The target is a GRAM domain-containing protein from Nitrososphaerota.

Target sequence: MSFEPQEGEKVLLREDCAEDRLKSGVLILTNKRILFQKTEGRMATFSKKEGEIILDIPLQAISAFRAEGFLVKKFVIVAVDQTYKFGVFSNSKWEKEMRQAKGL

Starting nanobody, numbered sequentially along the chain: QWQLVESGGGLVQAGGSLRLSCTASGFTSSNYEFGWYRQTAGNEREWVAFIFYSDATLYADSVKGRFTISRDNAKNTVYLQMNSLKPEDTAVYYCAAEKPETDGSEHWGQGTPVTVSS

Computed backbone of the complex, before any changes:
Amino acid sequence: MSFEPQEGEKVLLREDCAEDRLKSGVLILTNKRILFQKTEGRMATFSKKEGEIILDIPLQAISAFRAEGFLVKKFVIVAVDQTYKFGVFSNSKWEKEMRQAKGL
Amino acid sequence: QWQLVESGGGLVQAGGSLRLSCTASGFTSSNYEFGWYRQTAGNEREWVAFIFYSDATLYADSVKGRFTISRDNAKNTVYLQMNSLKPEDTAVYYCAAEKPETDGSEHWGQGTPVTVSS
């Protein structure tokens, strides 16, 4: 299902992403939450269709976050009882935007 | 005693294909995540493709739809299939491995040159 913005919700970052459990998709940060959306695009055509939202975490549920990684930069979040390591190119930008979105 | 060795580079015409291999020895490849990087003269090293522990993949925009990373853990080998090559893909290609959740565990190959002629 497509992501549906809440009132006053704005997308701050969107980037192609891979994560071990979620596989390949798009990581989306808004001023309210972080989302992982599966993609159904075909590599040969570079066409991308929006797929199901399979992760939807409000910013308040994120207790820690950091940029890390050496080979492939990762943006890491800790939410309740789960750690997610998102492979993204712009991991330090994700950390900066998350900090700003959380008022830190 | 551990080692990453790239092979499969060379000279190829634009529009052609090459398959790069990266063979690990001295450690079990299934415990690692792998990436391919490339570097042209005078430029910083560019990330090309990554394969996660779970076999999830991620590609740089410049190679999506043309390059495919894969691995065969029985052979301790990671591949980069490069199709529809362009002169802009000319670079030295490096394989690298990193153990998840362990800092300072990265391994690099010595690189394999690829030249794509017009």

All structures and outcomes here are computed predictions rather than laboratory measurements.

## Trial 1: A56F and A96G

If A56F and A96G are built into the binder, it is predicted to be a looser partner than the starting design, which serves as the reference. In the reference, A56 in CDR2 rests against target K23, and A96 in CDR3 against target L71. The variant cannot be placed reliably on the target, so its contacts are unknown. Phenylalanine may crowd the lysine, or glycine may leave the leucine less well covered.

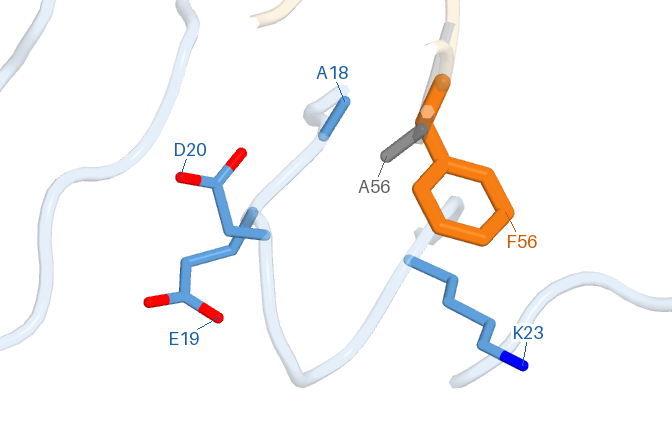
A56F near target A18, E19, D20 and K23, with the old side chain gray, the new one orange and target residues blue. The close-ups each come from a single predicted structure, whose polar contacts are dashed; the description keeps to bonds found in a majority of the models.

## Trial 2: A56K and E106V

With A56K and E106V in place, modelled binding is weaker than for the reference. No dependable complex emerges. A lysine at binder position 56 would bring a positive charge beside target K23, while valine shortens the CDR3 side chain that lies against target F70. Either change could be responsible.

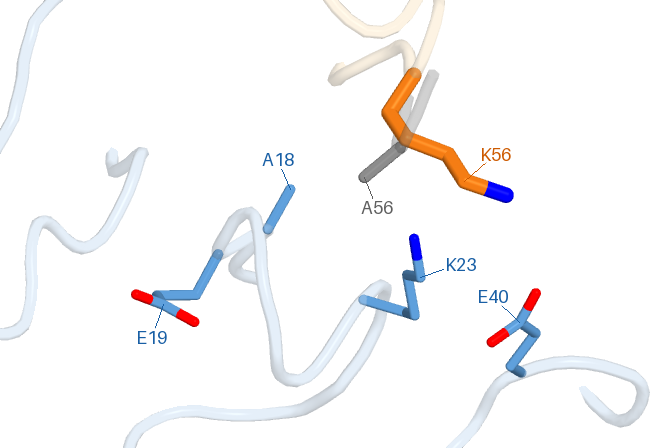
A56K beside target A18, E19, K23 and E40.

## Trial 3: F52H and T57N

The binding prediction for F52H with T57N is a loss. In the reference, binder F52 covers target A18 and G87, and binder T57 hydrogen-bonds through its backbone to target S24. The variant's placement is uncertain. Polar histidine may suit that small nonpolar patch poorly, and asparagine may support the local backbone less well than threonine.

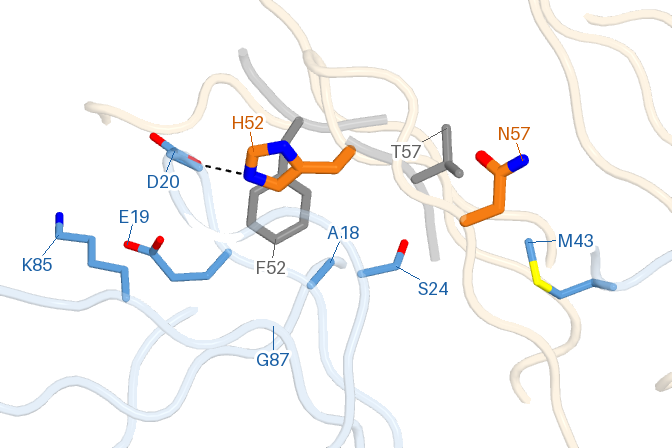
F52H and T57N with nearby target residues, including A18, S24 and G87.

## Trial 4: D55G and P100G

The affinity of the D55G and P100G variant is estimated to be close to that of the reference. Neither binder position holds a steady contact with the target before or after, which may explain why glycine is tolerated here. The changes are not carried forward.

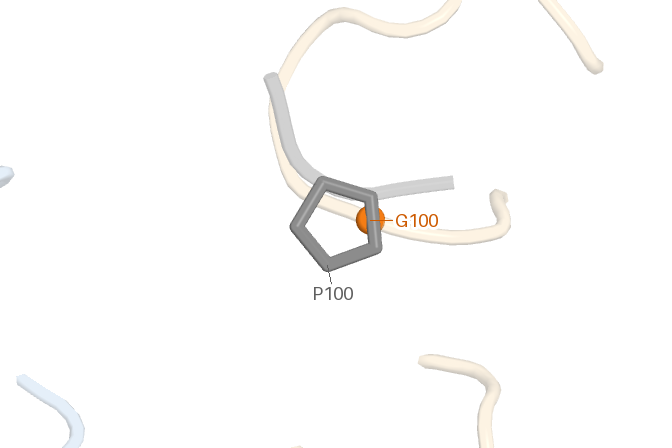
P100G, with no target residue close enough to be drawn.

## Trial 5: F52S and L58T

With F52S and L58T, the predicted interaction suffers. Serine removes the ring that covers target A18 and G87, and threonine replaces the leucine lying along target D16 and C17. Both changes plausibly deprive CDR2 of nonpolar packing against this strand, although the variant yields no trustworthy complex to confirm it.

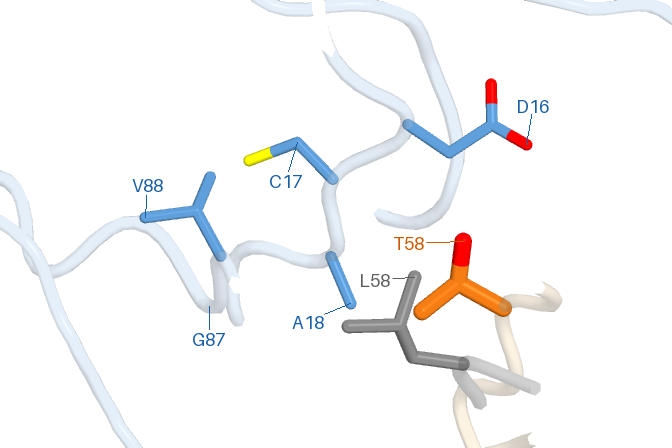
L58T near target D16, C17, A18, G87 and V88.

## Trial 6: F52L and E101D

Checked in silico, F52L with E101D looks like a large upgrade, and the variant becomes the reference. Binder L52 keeps the contact with target A18 and trades G87 for target E19, D20 and K74. Binder D101 forms salt bridges with target R66 and K85, where glutamate only leaned on K85, though it also sits near the like charge of target E68.

Elsewhere, binder F50 gains target K73 and F89, binder L58 gains target V88, and binder Y37 stops packing against target L71. A smaller but still hydrophobic residue at 52 may let CDR2 settle more closely, but this trial cannot separate that effect from the salt bridges.

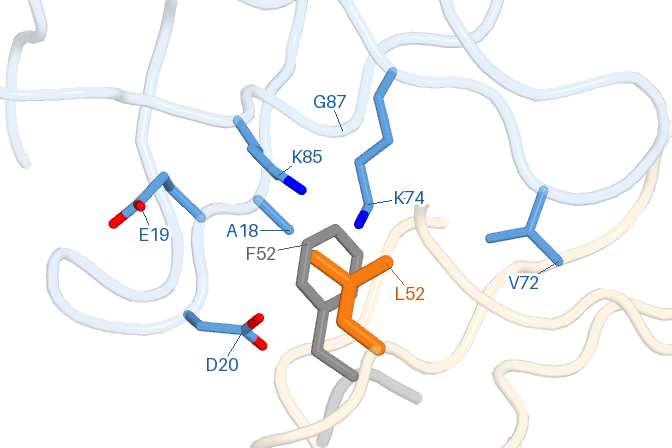
F52L among target residues including A18, E19, D20, K74 and G87.

## Trial 7: S29V and D101E

Once S29V and D101E are introduced, the binder is expected to be a tighter partner, and it becomes the new reference. Position 29 in CDR1 has no lasting target contact with either residue. Returning binder position 101 to glutamate gives up the salt bridges to target R66 and K85, while the charge remains near target E68.

Binder P100 now forms a backbone-to-backbone hydrogen bond with target G69 and sits against target V72 and K74, as binder E106 leaves target F70. A better-seated CDR3 may outweigh the lost salt bridges, though V29 could contribute indirectly.

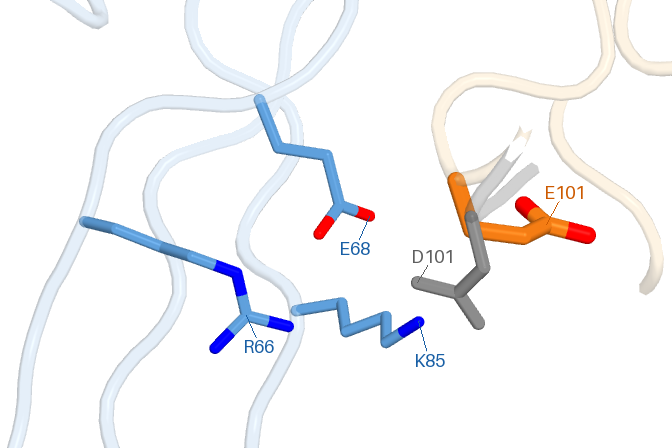
D101E beside target R66, E68 and K85.

## Trial 8: F34M and T57Q

With F34M and T57Q in place, computed binding is far weaker than for the reference. Binder residue 34 only grazes target V72 in either form, and Q57 keeps the backbone hydrogen bond to target S24. The losses lie nearby: binder F50 parts from target K73 and F89, and binder L52 from target K74. Position 34 usually faces a nanobody's core, so either change might shift CDR2.

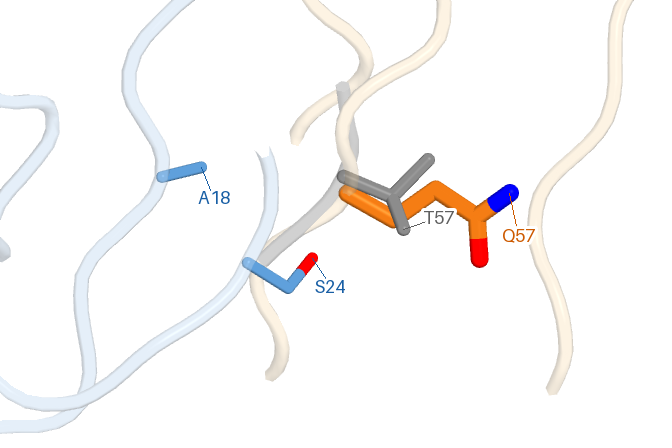
T57Q near target A18 and S24.

## Trial 9: E33Y and A56R

The predicted effect of E33Y with A56R is a large loss of binding. In the reference, E33 in CDR1 forms a salt bridge with target K74 and touches target V72, despite lying near acidic target D20. The variant has no reliable bound structure. Tyrosine cannot supply that salt bridge, and arginine would put bulk and positive charge against target K23.

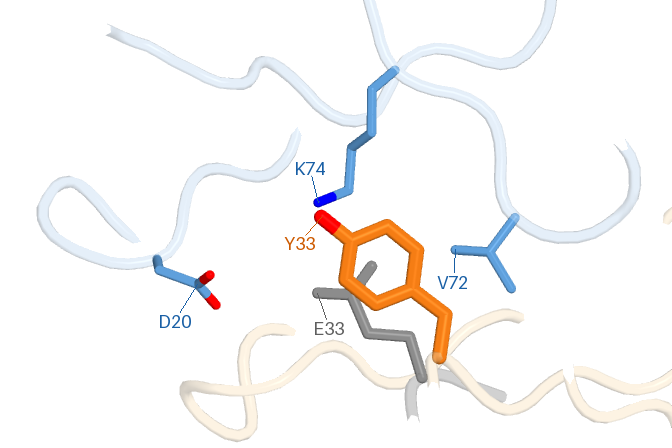
E33Y laid onto the earlier design's pose, with target D20, V72 and K74.

## Trial 10: T57S and H107Y

The T57S and H107Y variant's estimated affinity is lower than that of the reference. Binder S57 loses the backbone hydrogen bond and only brushes target A18 and S24, while Y107 gives up a marginal contact with target L71. Binder L52 also loses target K74, and binder P100 loses target G69 and V72. Threonine's branched side chain may help keep the backbone extended, but its role is not isolated.

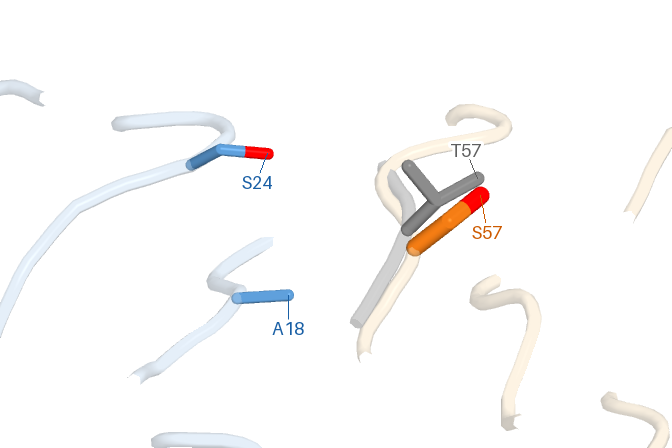
T57S beside target A18 and S24.

## Trial 11: E33D and P100A

The modelled interaction suffers greatly with E33D and P100A. Binder D33 retains the salt bridge to target K74 and the contact with target V72. Binder A100, however, loses proline's hydrogen bond to target G69 and its packing against V72 and K74, and binder L52 separates from target K74. This suggests that the rigid proline matters once it engages the target, which it does not in trial 4. The shorter acid at 33 may also contribute.

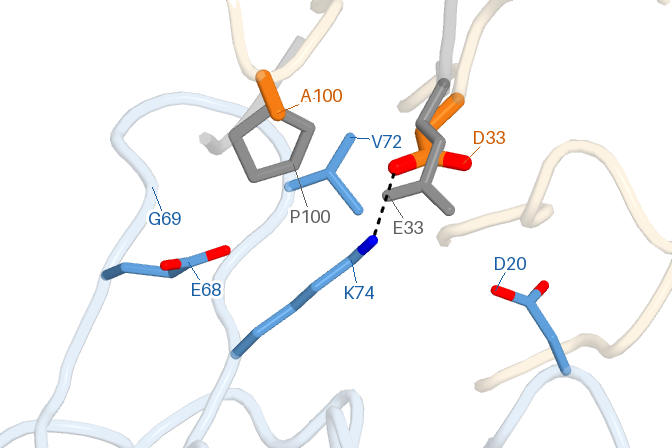
E33D and P100A with target D20, E68, G69, V72 and K74.

## Trial 12: A56Y and A96F

Assessed computationally, A56Y with A96F looks like a large downgrade. The binder's alanines fit against target K23 and L71, respectively, and with aromatic rings in their place no convincing complex is found. Crowding is a likely cause, particularly at target L71, which binder F50, E98 and W108 already surround.

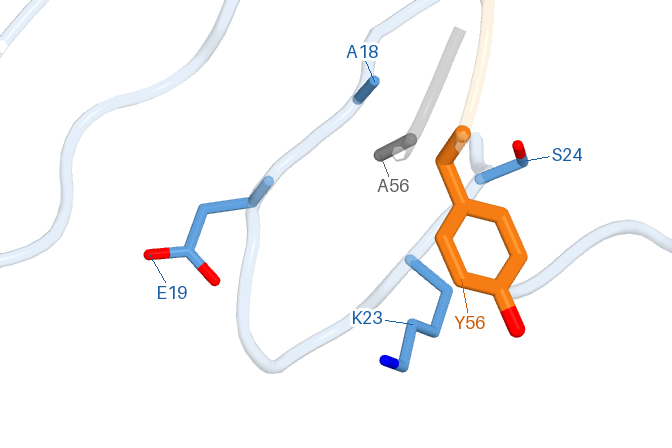
A56Y near target A18, E19, K23 and S24.

## Trial 13: F34L and L58I

If F34L and L58I are engineered into the binder, it is predicted to be a much looser partner. Binder L34 loses a faint contact with target V72, and I58 keeps target D16 and C17 but exchanges V88 for A18. Binder F50 loses target K73 and F89, and binder L52 loses target K74, as in trial 8. Since both trials replace F34, its ring may support CDR2. New contacts from binder S54 and E106 to target K23 and F70, respectively, do not compensate.

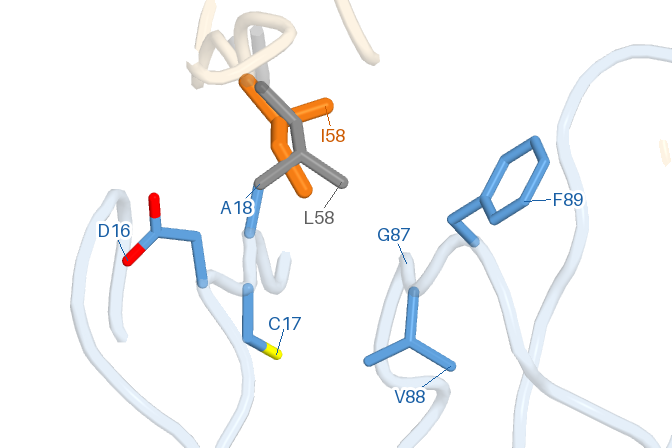
L58I among target residues including D16, C17, A18 and V88.

## Trial 14: F50V and P100E

With F50V and P100E present, binding is expected to be weaker than for the reference. Binder F50 spans target L71, V72, K73 and F89, whereas valine reaches only V72. Binder E100 exchanges proline's hydrogen bond and packing for a salt bridge with target K85, close to the like charge of target E68. The new ion pair apparently cannot make up for the lost fit.

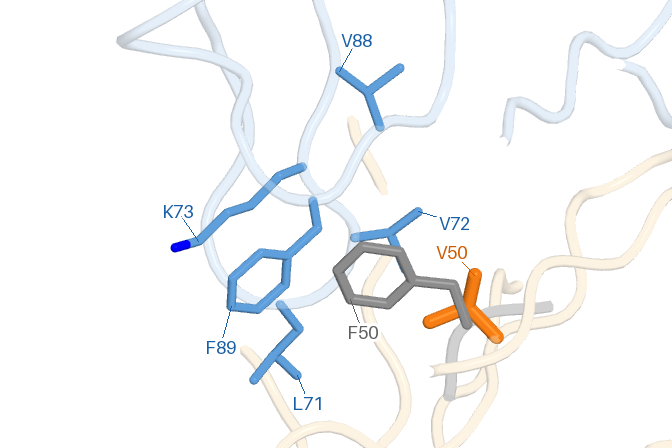
F50V with target L71, V72, K73, V88 and F89.

## Trial 15: S30R and D55G

The binding prediction for S30R with D55G is a large loss. Neither position steadily contacts the target before or after, so their own contacts do not explain the result. Binder P100 loses target G69 and V72, and binder L52 loses target K74, although binder E101 gains a salt bridge to target K85. The tolerance of D55G in trial 4 points toward S30R, but that trial uses a different reference.

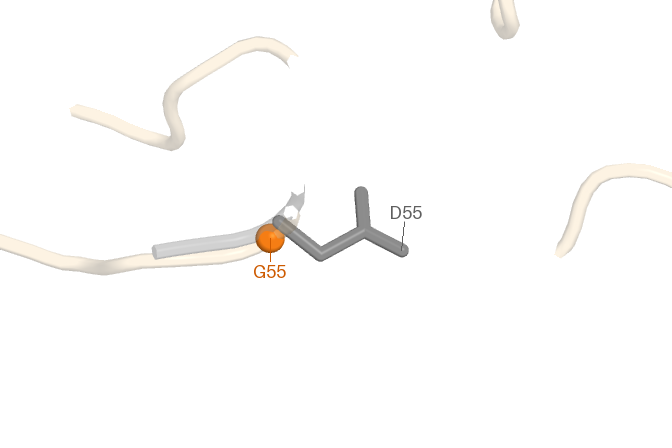
D55G, with no target residue near enough to be shown.

## Trial 16: T57Q and E98K

Affinity with T57Q and E98K is estimated to be far lower than that of the reference. Binder E98 lies against target G69, F70 and L71 and hydrogen-bonds to the backbone of target F70, L71 and V72. Lysine keeps only the packing against L71, probably because its amine cannot accept hydrogen bonds from backbone NH groups. Binder Q57 and P100 also lose their hydrogen bonds to target S24 and G69, and the two changes may share the cost.

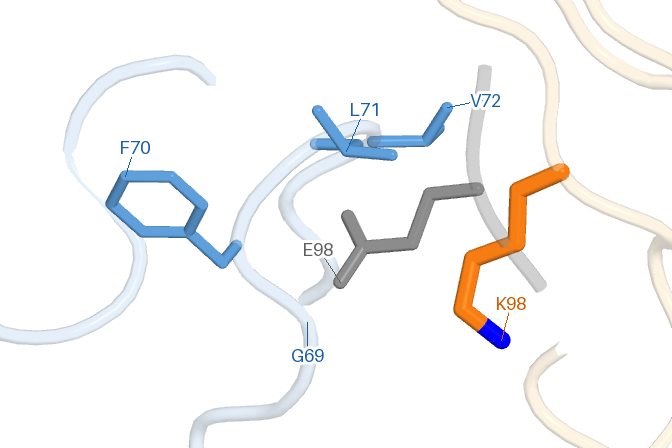
E98K beside target G69, F70, L71 and V72.

## Trial 17: A56H and E98Y

With A56H and E98Y, the computed interaction suffers severely. The variant's position on the target is unresolved. Tyrosine removes the carboxylate that holds the backbone of target F70 to V72, and histidine adds bulk against target K23, so both changes are plausible causes.

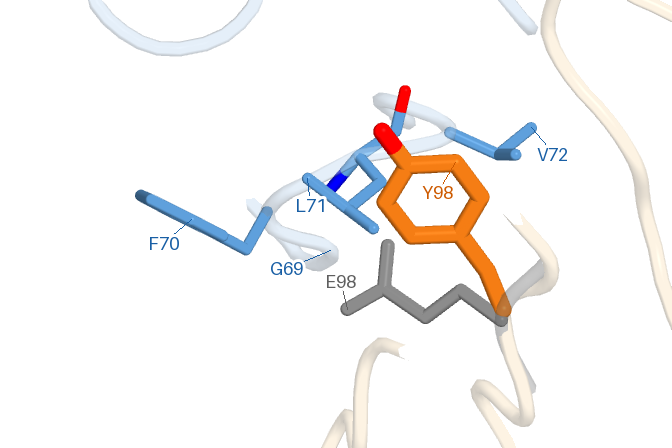
E98Y laid onto the earlier design's pose, with target G69, F70, L71 and V72.

## The design and its interface

The best design overall is the trial 7 variant, predicted to bind far better than the start. It carries S29V and F52L, with position 101 back at its original glutamate.

Final sequence: QWQLVESGGGLVQAGGSLRLSCTASGFTVSNYEFGWYRQTAGNEREWVAFILYSDATLYADSVKGRFTISRDNAKNTVYLQMNSLKPEDTAVYYCAAEKPETDGSEHWGQGTPVTVSS

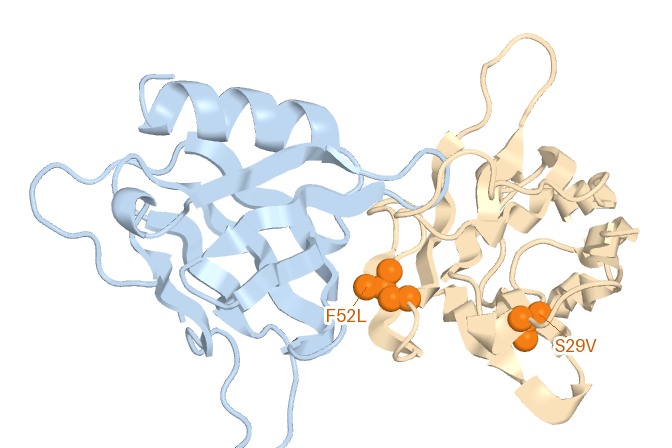
The final complex, with the target pale blue, the binder pale orange and the side chains changed by S29V and F52L as orange spheres.

Because every trial pairs two changes, preferences at single positions are inferences. The predictions favor a binder that encloses the target loop from G69 to V72. On the binder, this calls for glutamate at 98 to hydrogen-bond to the loop's backbone, proline at 100 to sit against it, and small A96 beside aromatic W108 to cradle target L71. Binder F50 provides a broad aromatic surface reaching target F89 alongside binder W47, and an acid at 33 pairs with target K74.

Along target D16 to S24, the predictions favor leucine at binder positions 52 and 58, alanine at 56 and threonine at 57, with F34 retained as probable support. Binder S54 hydrogen-bonds to target D20 and K23, and binder K64 pairs with target D16, though neither is varied.

The predictions disfavor variants with bulky or positive residues at binder position 56, polar residues at 52, a small residue at 50, or replacements for A96 or E98. Extra salt bridges to target K85 appear to be a poor exchange for close packing and backbone hydrogen bonds at the target loop.